Design review of a minibinder against a DUF2634 domain-containing protein

Target, from Carboxydocella sp. ULO1: IYSTDYGTEIEQALSQKTRRTLEAELERAITESLLADLRTERVTDYAFEWEGDVVKVSFTAVPVIGPPERMEV

Starting binder, 93 residues: PPPPPEIRIRIIINLRPDRDDDDDDDRRRLRLRIIIEFRLPGAPPGEPPNVLEFDPEADPVTGRRGIFRAARRAARRLLRALRDYLREWRRRQ

Co-folded model of the target and the binder:
């Protein structure tokens, strides 16, 4: 059992690492989904805002205009 | 065809929903709310963007212009993929 100071540092680091990891995974998952489903040209301007257990993810999607040339078999 | 509008998306994710505010009768479900903001090309400066809000439980199907159709499709796909990905991510923690 470590001192209170040690426990606090581990908890803070774990929380920060967890948040950064989640942000990276969210960015990857969102970008992949939009590029695959909406025919999105790009996804930019990611922003993450944490309020306790709530995360607000903001980003800009620029869709591709025009019908796909090959959608089915 | 005209250039597409820029679509600003904001996803609000509650990782630990309140037990009193739990709509479901069991599981620790992620609570998602998707807000899509978009602006038509040539809109006057200072005009607020158009705003669409989607509730995962309220995703009705209605006829819409191409912009609304694209936004709704993106939100639906994004919501499903995001839920599956975050659920797997939580399992790995």
């Amino acid at each position: 059992i470590y001192s209170t100071d040690y426990g606090t540092e581990i908890e803070q680091a774990l929380s920060q690492k967890t948040r950064r990891t989640l942000e990276a995974e969210l960015e990857r998952a969102i970008t992949e989904s939009l590029l695959a489903d909406l025919r999105t040209e790009r996804v930019t301007d990611y922003a993450f805002e944490w309020e306790g257990d709530v995360v607000k993810v903001s980003f800009t999607a620029v869709p591709v205009i025009g019908p796909p040339e090959r959608m089915e078999v | 065809p005209p250039p597409p509008p820029e679509i600003r998306i904001r996803i609000i994710i509650n990782l630990r929903p309140d037990r009193d505010d739990d709509d479901d009768d069991d599981r620790r479900r992620l609570r998602l709310r998707i807000i899509i903001e978009f602006r038509l090309p040539g809109a006057p400066p200072g005009e607020p963007p158009n705003v669409l809000e989607f509730d995962p439980e309220a995703d009705p199907v209605t006829g819409r212009r191409g912009i609304f159709r694209a936004a709704r499709r993106a939100a639906r796909r994004l919501l499903r993929a995001l839920r599956d990905y975050l659920r797997e991510w939580r399992r790995r923690q």

The site combined an exposed strand edge, target Val55 to Ala61, with a neighbouring helix bearing target Leu22, Leu26, Ile30 and Leu34. The binder's first strand paired with that edge through backbone hydrogen bonds, and its helix lay against the target's. All structures and outcomes here came from prediction, not experiment. Each mutant was compared with the parent, the best design up to that point. Residues are the binder's unless marked as the target's.

1. Tyr85 to Trp was predicted to be neutral. The helix tyrosine had rested against target Glu25 and hydrogen-bonded to it, whereas tryptophan found no lasting partner. That bond appeared dispensable, and the parent was kept.

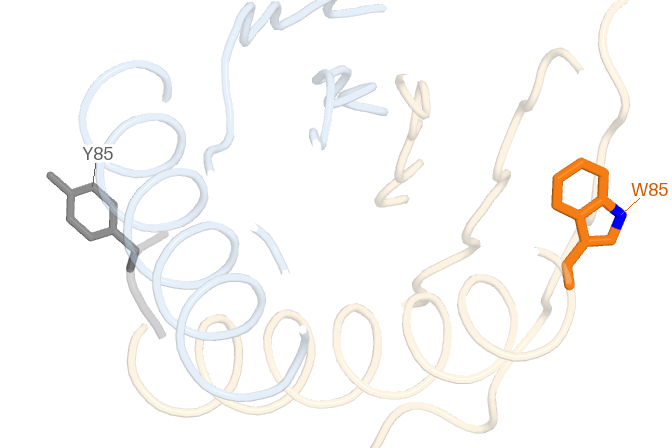
Tyr85 to Trp, with no target residue close enough to draw; in close-ups the old side chain is gray, the new one orange and target residues blue. These views use one predicted model apiece and draw its polar contacts as dashes; only those that persist from model to model count as bonds in the text.

2. Arg28 to Pro left the ranking about level. Neither residue at this loop position consistently reached the target, which probably explained the tolerance. Arg28 stayed.

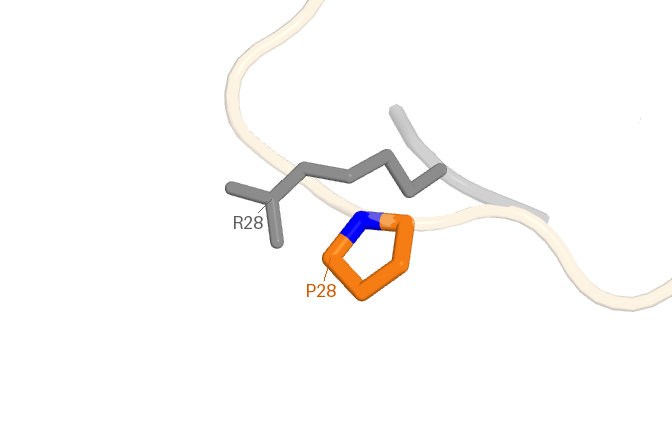
Arg28 to Pro, with no target residue near enough to show.

3. With Leu79 to Ala, the modelled interaction got stronger. Leucine had made no stable contact from the helix, but alanine sat against target Asp37, and neighbouring Leu78 gained target Leu34. The smaller side chain may have let the helices settle closer together. This mutant became the parent.

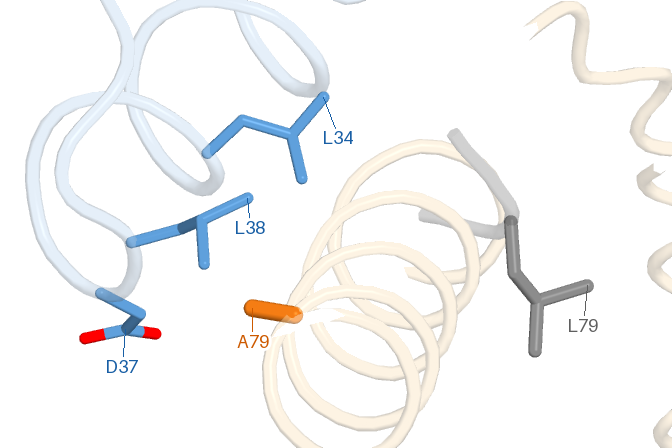
Leu79 to Ala beside target Leu34, Asp37 and Leu38.

4. Ile9 to Val ranked about the same as the parent. Valine kept the backbone hydrogen bond and side-chain contact with target Phe59 but lost touch with target Ala61. Both residues are beta-branched and suit a strand, so the extra carbon seemed to matter little. Ile9 was retained.

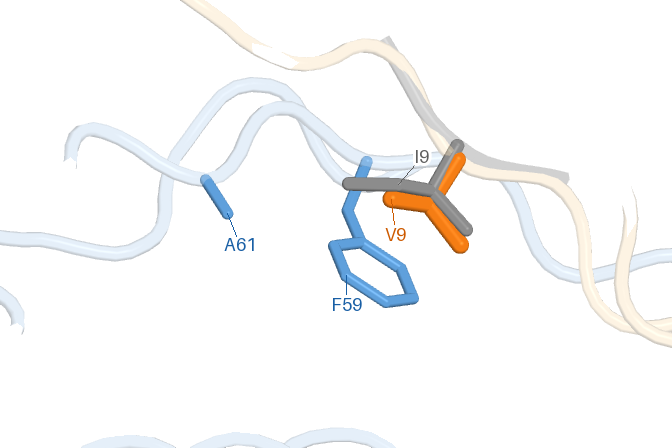
Ile9 to Val near target Phe59 and Ala61.

5. Arg29 to Lys with Ala71 to Gln ranked lower and was dropped. Loop position 29 went from grazing target Tyr6 to having no regular partner. Glutamine pressed on target Leu26 and Ile30, which alanine had only brushed, while Ala75 lost target Ile30 and Leu78 lost target Phe59. A larger, polar group may have disturbed the hydrophobic seam between the helices, though neither substitution was tested alone.

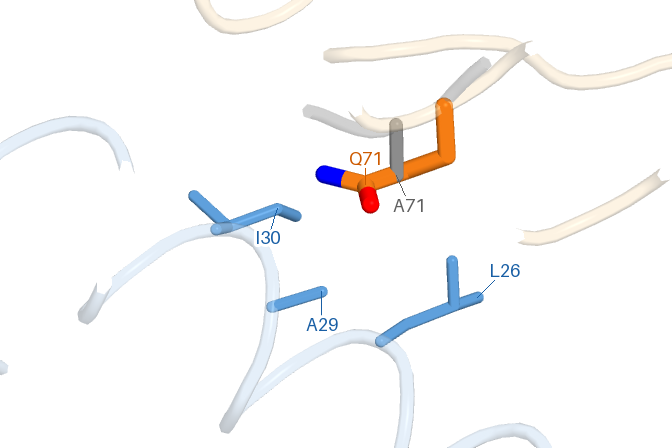
Ala71 to Gln facing target Leu26, Ala29 and Ile30.

6. Arg16 to Tyr was predicted to be strongly deleterious. Both residues lay against target Asp53 from the loop after the first strand, but tyrosine offered that acid no positive charge. Farther away, Leu78 lost target Leu34 and Leu86 lost target Pro63. Charge may have mattered, although the local contacts did not explain so large a fall. The parent stood.

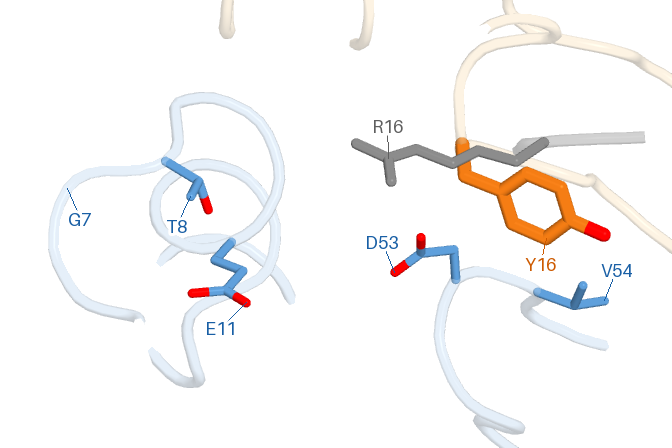
Arg16 to Tyr among target Gly7, Thr8, Glu11, Asp53 and Val54.

7. Ile7 to Met plus Arg28 to His ranked worse and was set aside. Methionine preserved the strand hydrogen bond to target Ala61 but gave up the contact with target Pro63. Histidine lost a marginal contact with target Tyr6, and Ala79 parted from target Asp37. Since position 28 had tolerated proline, the loss of branching at position 7 was the likelier cause.

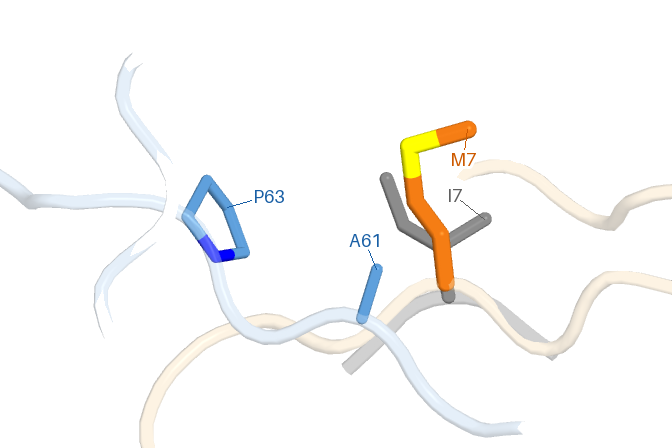
Ile7 to Met next to target Ala61 and Pro63.

8. Asn14 to Gly together with Arg90 to Phe ranked far lower. In the parent, Asn14 had met target Val54, and Arg90, near the end of the helix, had skimmed target Ile65. The mutant could not be placed reliably, so its contacts were unknown. Glycine may have loosened the pairing strand, but the phenylalanine could not be ruled out. Neither was kept.

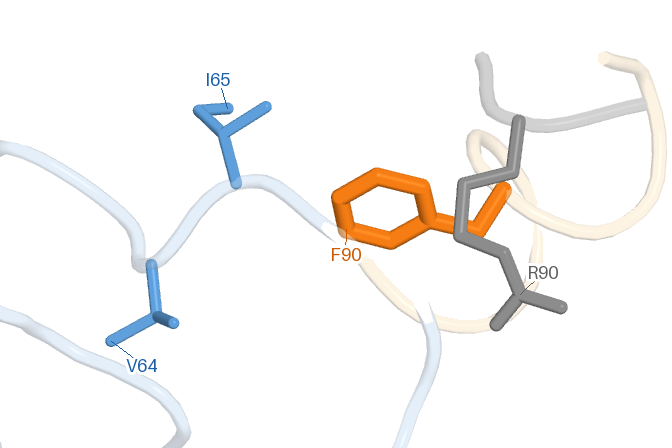
Arg90 to Phe with target Val64 and Ile65.

9. Combining Ile9 to Val, Ala75 to Lys and Trp89 to Val made the modelled interaction weaker. Val9 still paired with target Phe59, but position 75 lost target Ile30 and Leu34, position 89 lost target Ile65, and the binder shifted. Val9 had been neutral alone, which pointed toward the helix substitutions: a long, charged lysine facing a hydrophobic patch, the removal of a large ring, or both. The parent was unchanged.

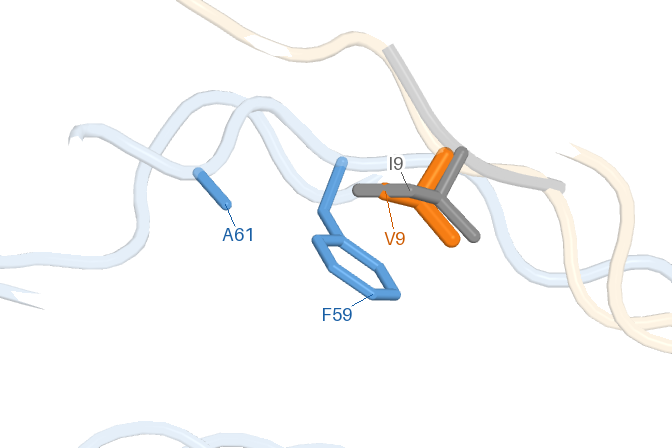
Ile9 to Val alongside target Phe59 and Ala61.

10. Ile7 to Val, Arg8 to Thr and Phe68 to Val together ranked higher. Unlike methionine, Val7 held both target Ala61 and Pro63. Thr8 gave up arginine's hydrogen bond to target Thr60, and Val68 only grazed target Leu22 and Glu25, where phenylalanine had lain. Arg64 gained target Thr21 and Leu22. Beta-branching may have steadied the strand, and less bulk may have eased the helix fit, but the contributions could not be separated. All three were carried forward.

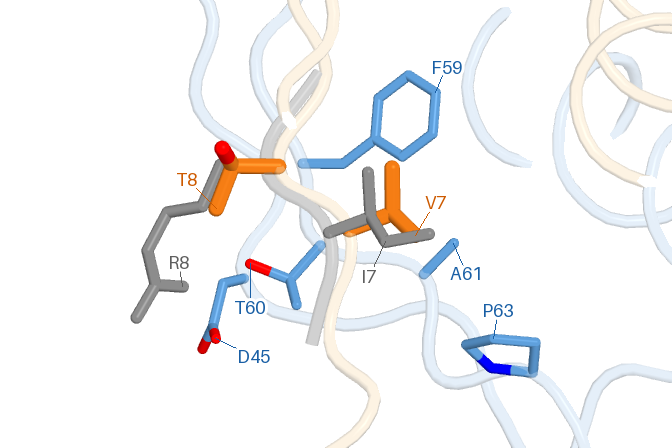
Ile7 to Val and Arg8 to Thr with target Asp45, Phe59, Thr60, Ala61 and Pro63.

11. Ile13 to Tyr, Arg16 to Asn and Arg76 to Gln ranked much worse and were discarded. No trustworthy arrangement of the complex emerged. In the parent, Ile13 had nestled against target Leu26 and Val55, while Arg16 and Arg76 had formed salt bridges with target Asp53 and Asp37, respectively. Crowding a hydrophobic site or removing either charge could have been responsible.

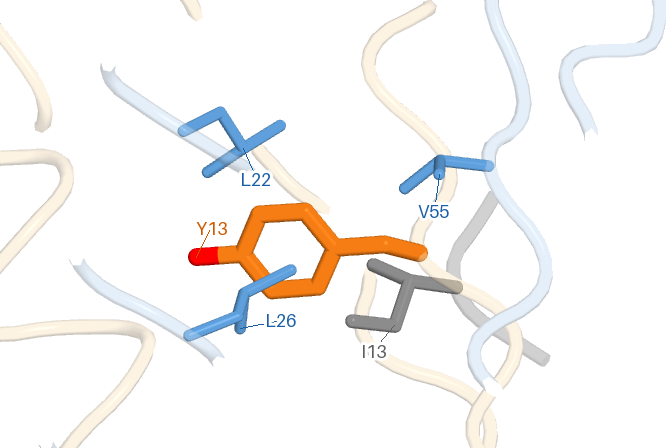
Ile13 to Tyr near target Leu22, Leu26 and Val55.

12. Pro3 to Ile with Pro4 to Arg was predicted to be strongly beneficial. Neither proline in the N-terminal loop had held on to the target. Ile3 lay against target Ile65 and formed a backbone hydrogen bond with it, while Arg4 made a salt bridge to target Glu41. Pro5 also gained target Pro63, and Glu6 paired with target Arg42. Proline lacks an amide hydrogen and restricts the backbone, so replacing both plausibly let the tail extend the strand pairing. This became the new parent.

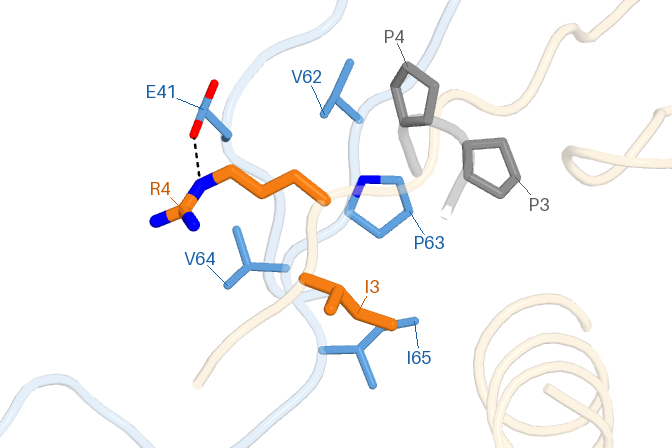
Pro3 to Ile and Pro4 to Arg along target Glu41, Val62, Pro63, Val64 and Ile65.

13. Ile3 to Pro, Arg4 to Pro and Ala79 to Leu, all returns to starting residues, made the modelled interaction far weaker. The tail lost its hydrogen bond to target Ile65 and its salt bridges to target Glu41 and Arg42. Leu79 touched more than alanine had, adding target Ser33 and Leu38, but this did not compensate. The result agreed with the earlier gains at these positions, and the parent was kept.

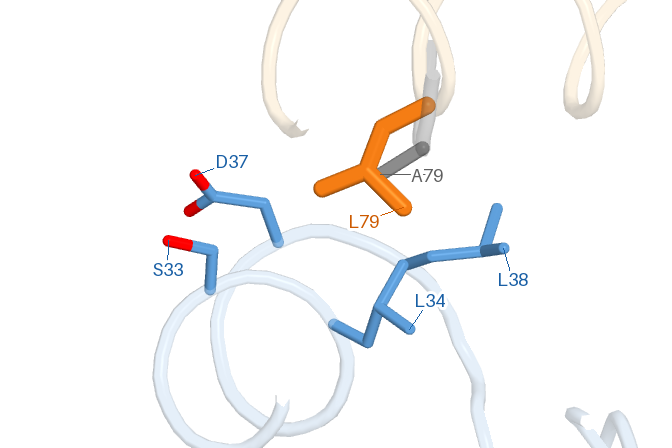
Ala79 to Leu against target Ser33, Leu34, Asp37 and Leu38.

14. Arg16 to Ile with Ala79 to Tyr ranked lower and was not adopted. Isoleucine lost the salt bridge and all steady contact with target Asp53. Tyrosine kept target Leu34, traded target Asp37 for Leu38 and Pro63, and hydrogen-bonded to target Thr40. Elsewhere, Arg72 lost its salt bridge to target Glu32. Either the missing charge or the added bulk could have outweighed the new contacts.

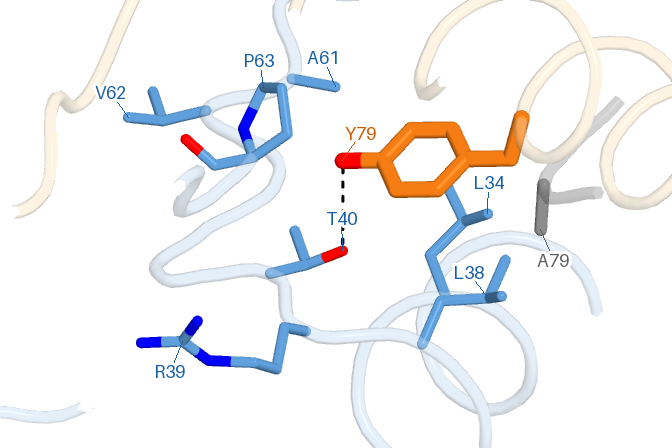
Ala79 to Tyr near target Leu34, Leu38, Thr40 and Pro63.

15. Ala79 to Pro ranked far worse. Proline met the same target residues, Leu34 and Asp37, yet Ile3 lost target Ile65 and Glu6 lost target Arg42. A proline in mid-helix breaks backbone hydrogen bonding, and the resulting distortion may have reached the tail. Ala79 remained.

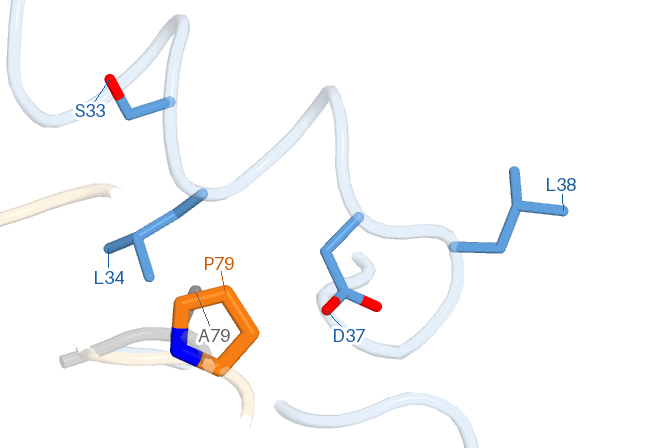
Ala79 to Pro beside target Ser33, Leu34, Asp37 and Leu38.

16. Ile9 to Val, Arg28 to Pro and Phe38 to Trp were together predicted to be deleterious. Val9 kept its contacts with target Phe59, and positions 28 and 38 had no consistent target partner before or after. Pro5 lost target Ile65, but the contacts gave no clear explanation. The first two substitutions had each been neutral in earlier parents, so Trp38 may have disturbed the binder's own fold from its second strand, though it was never tested alone. The parent was retained.

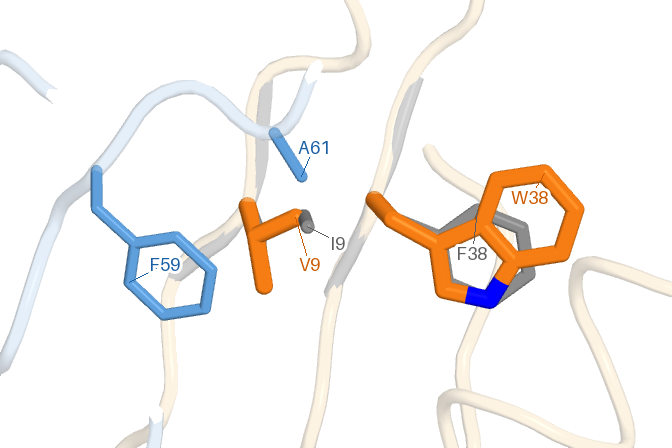
Ile9 to Val and Phe38 to Trp, with target Phe59 and Ala61.

The best design was mutant 12, which ranked far higher than the start and had a confidently predicted interface. It carried Pro3 to Ile, Pro4 to Arg, Ile7 to Val, Arg8 to Thr, Phe68 to Val and Leu79 to Ala.

Final sequence: PPIRPEVTIRIIINLRPDRDDDDDDDRRRLRLRIIIEFRLPGAPPGEPPNVLEFDPEADPVTGRRGIVRAARRAARRLARALRDYLREWRRRQ

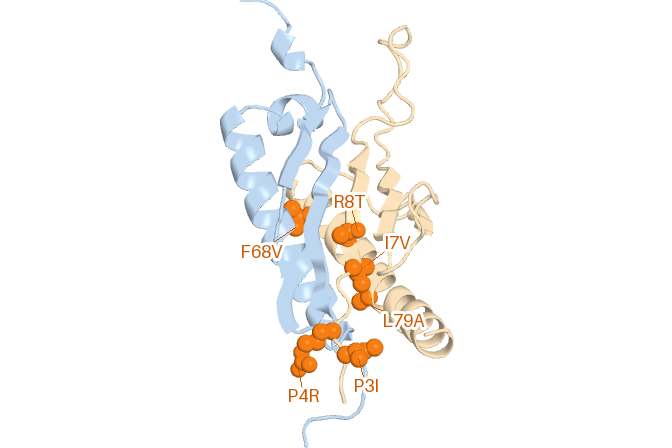
The final complex, with the target pale blue, the binder pale orange and side chains that differ from the start as orange spheres.

Overall, the predictions favored a long pairing with the target's strand edge. Beta-branched hydrophobic residues at 7, 9, 11 and 13 bonded through their backbones to target Ala61, Phe59, Val57 and Val55, and Ile3 continued the pairing to target Ile65. On the helix, they favored alanine at 79, with Ala75, Leu78 and Leu82 covering target Ile30, Leu34 and Leu38. Complementary charges lined the rim: Arg4 for target Glu41, Glu6 for target Arg42, Arg16 for target Asp53, and helix arginines for target Glu25, Glu32 and Asp37, although only Arg16 among them was substituted alone.

The predictions argued against the proline pair at 3 and 4, proline or bulk at 79, and replacing Arg16. With less certainty, because other substitutions came along, they also disfavored glycine or an aromatic ring at the end of the pairing strand, and long polar side chains at 71 and 75.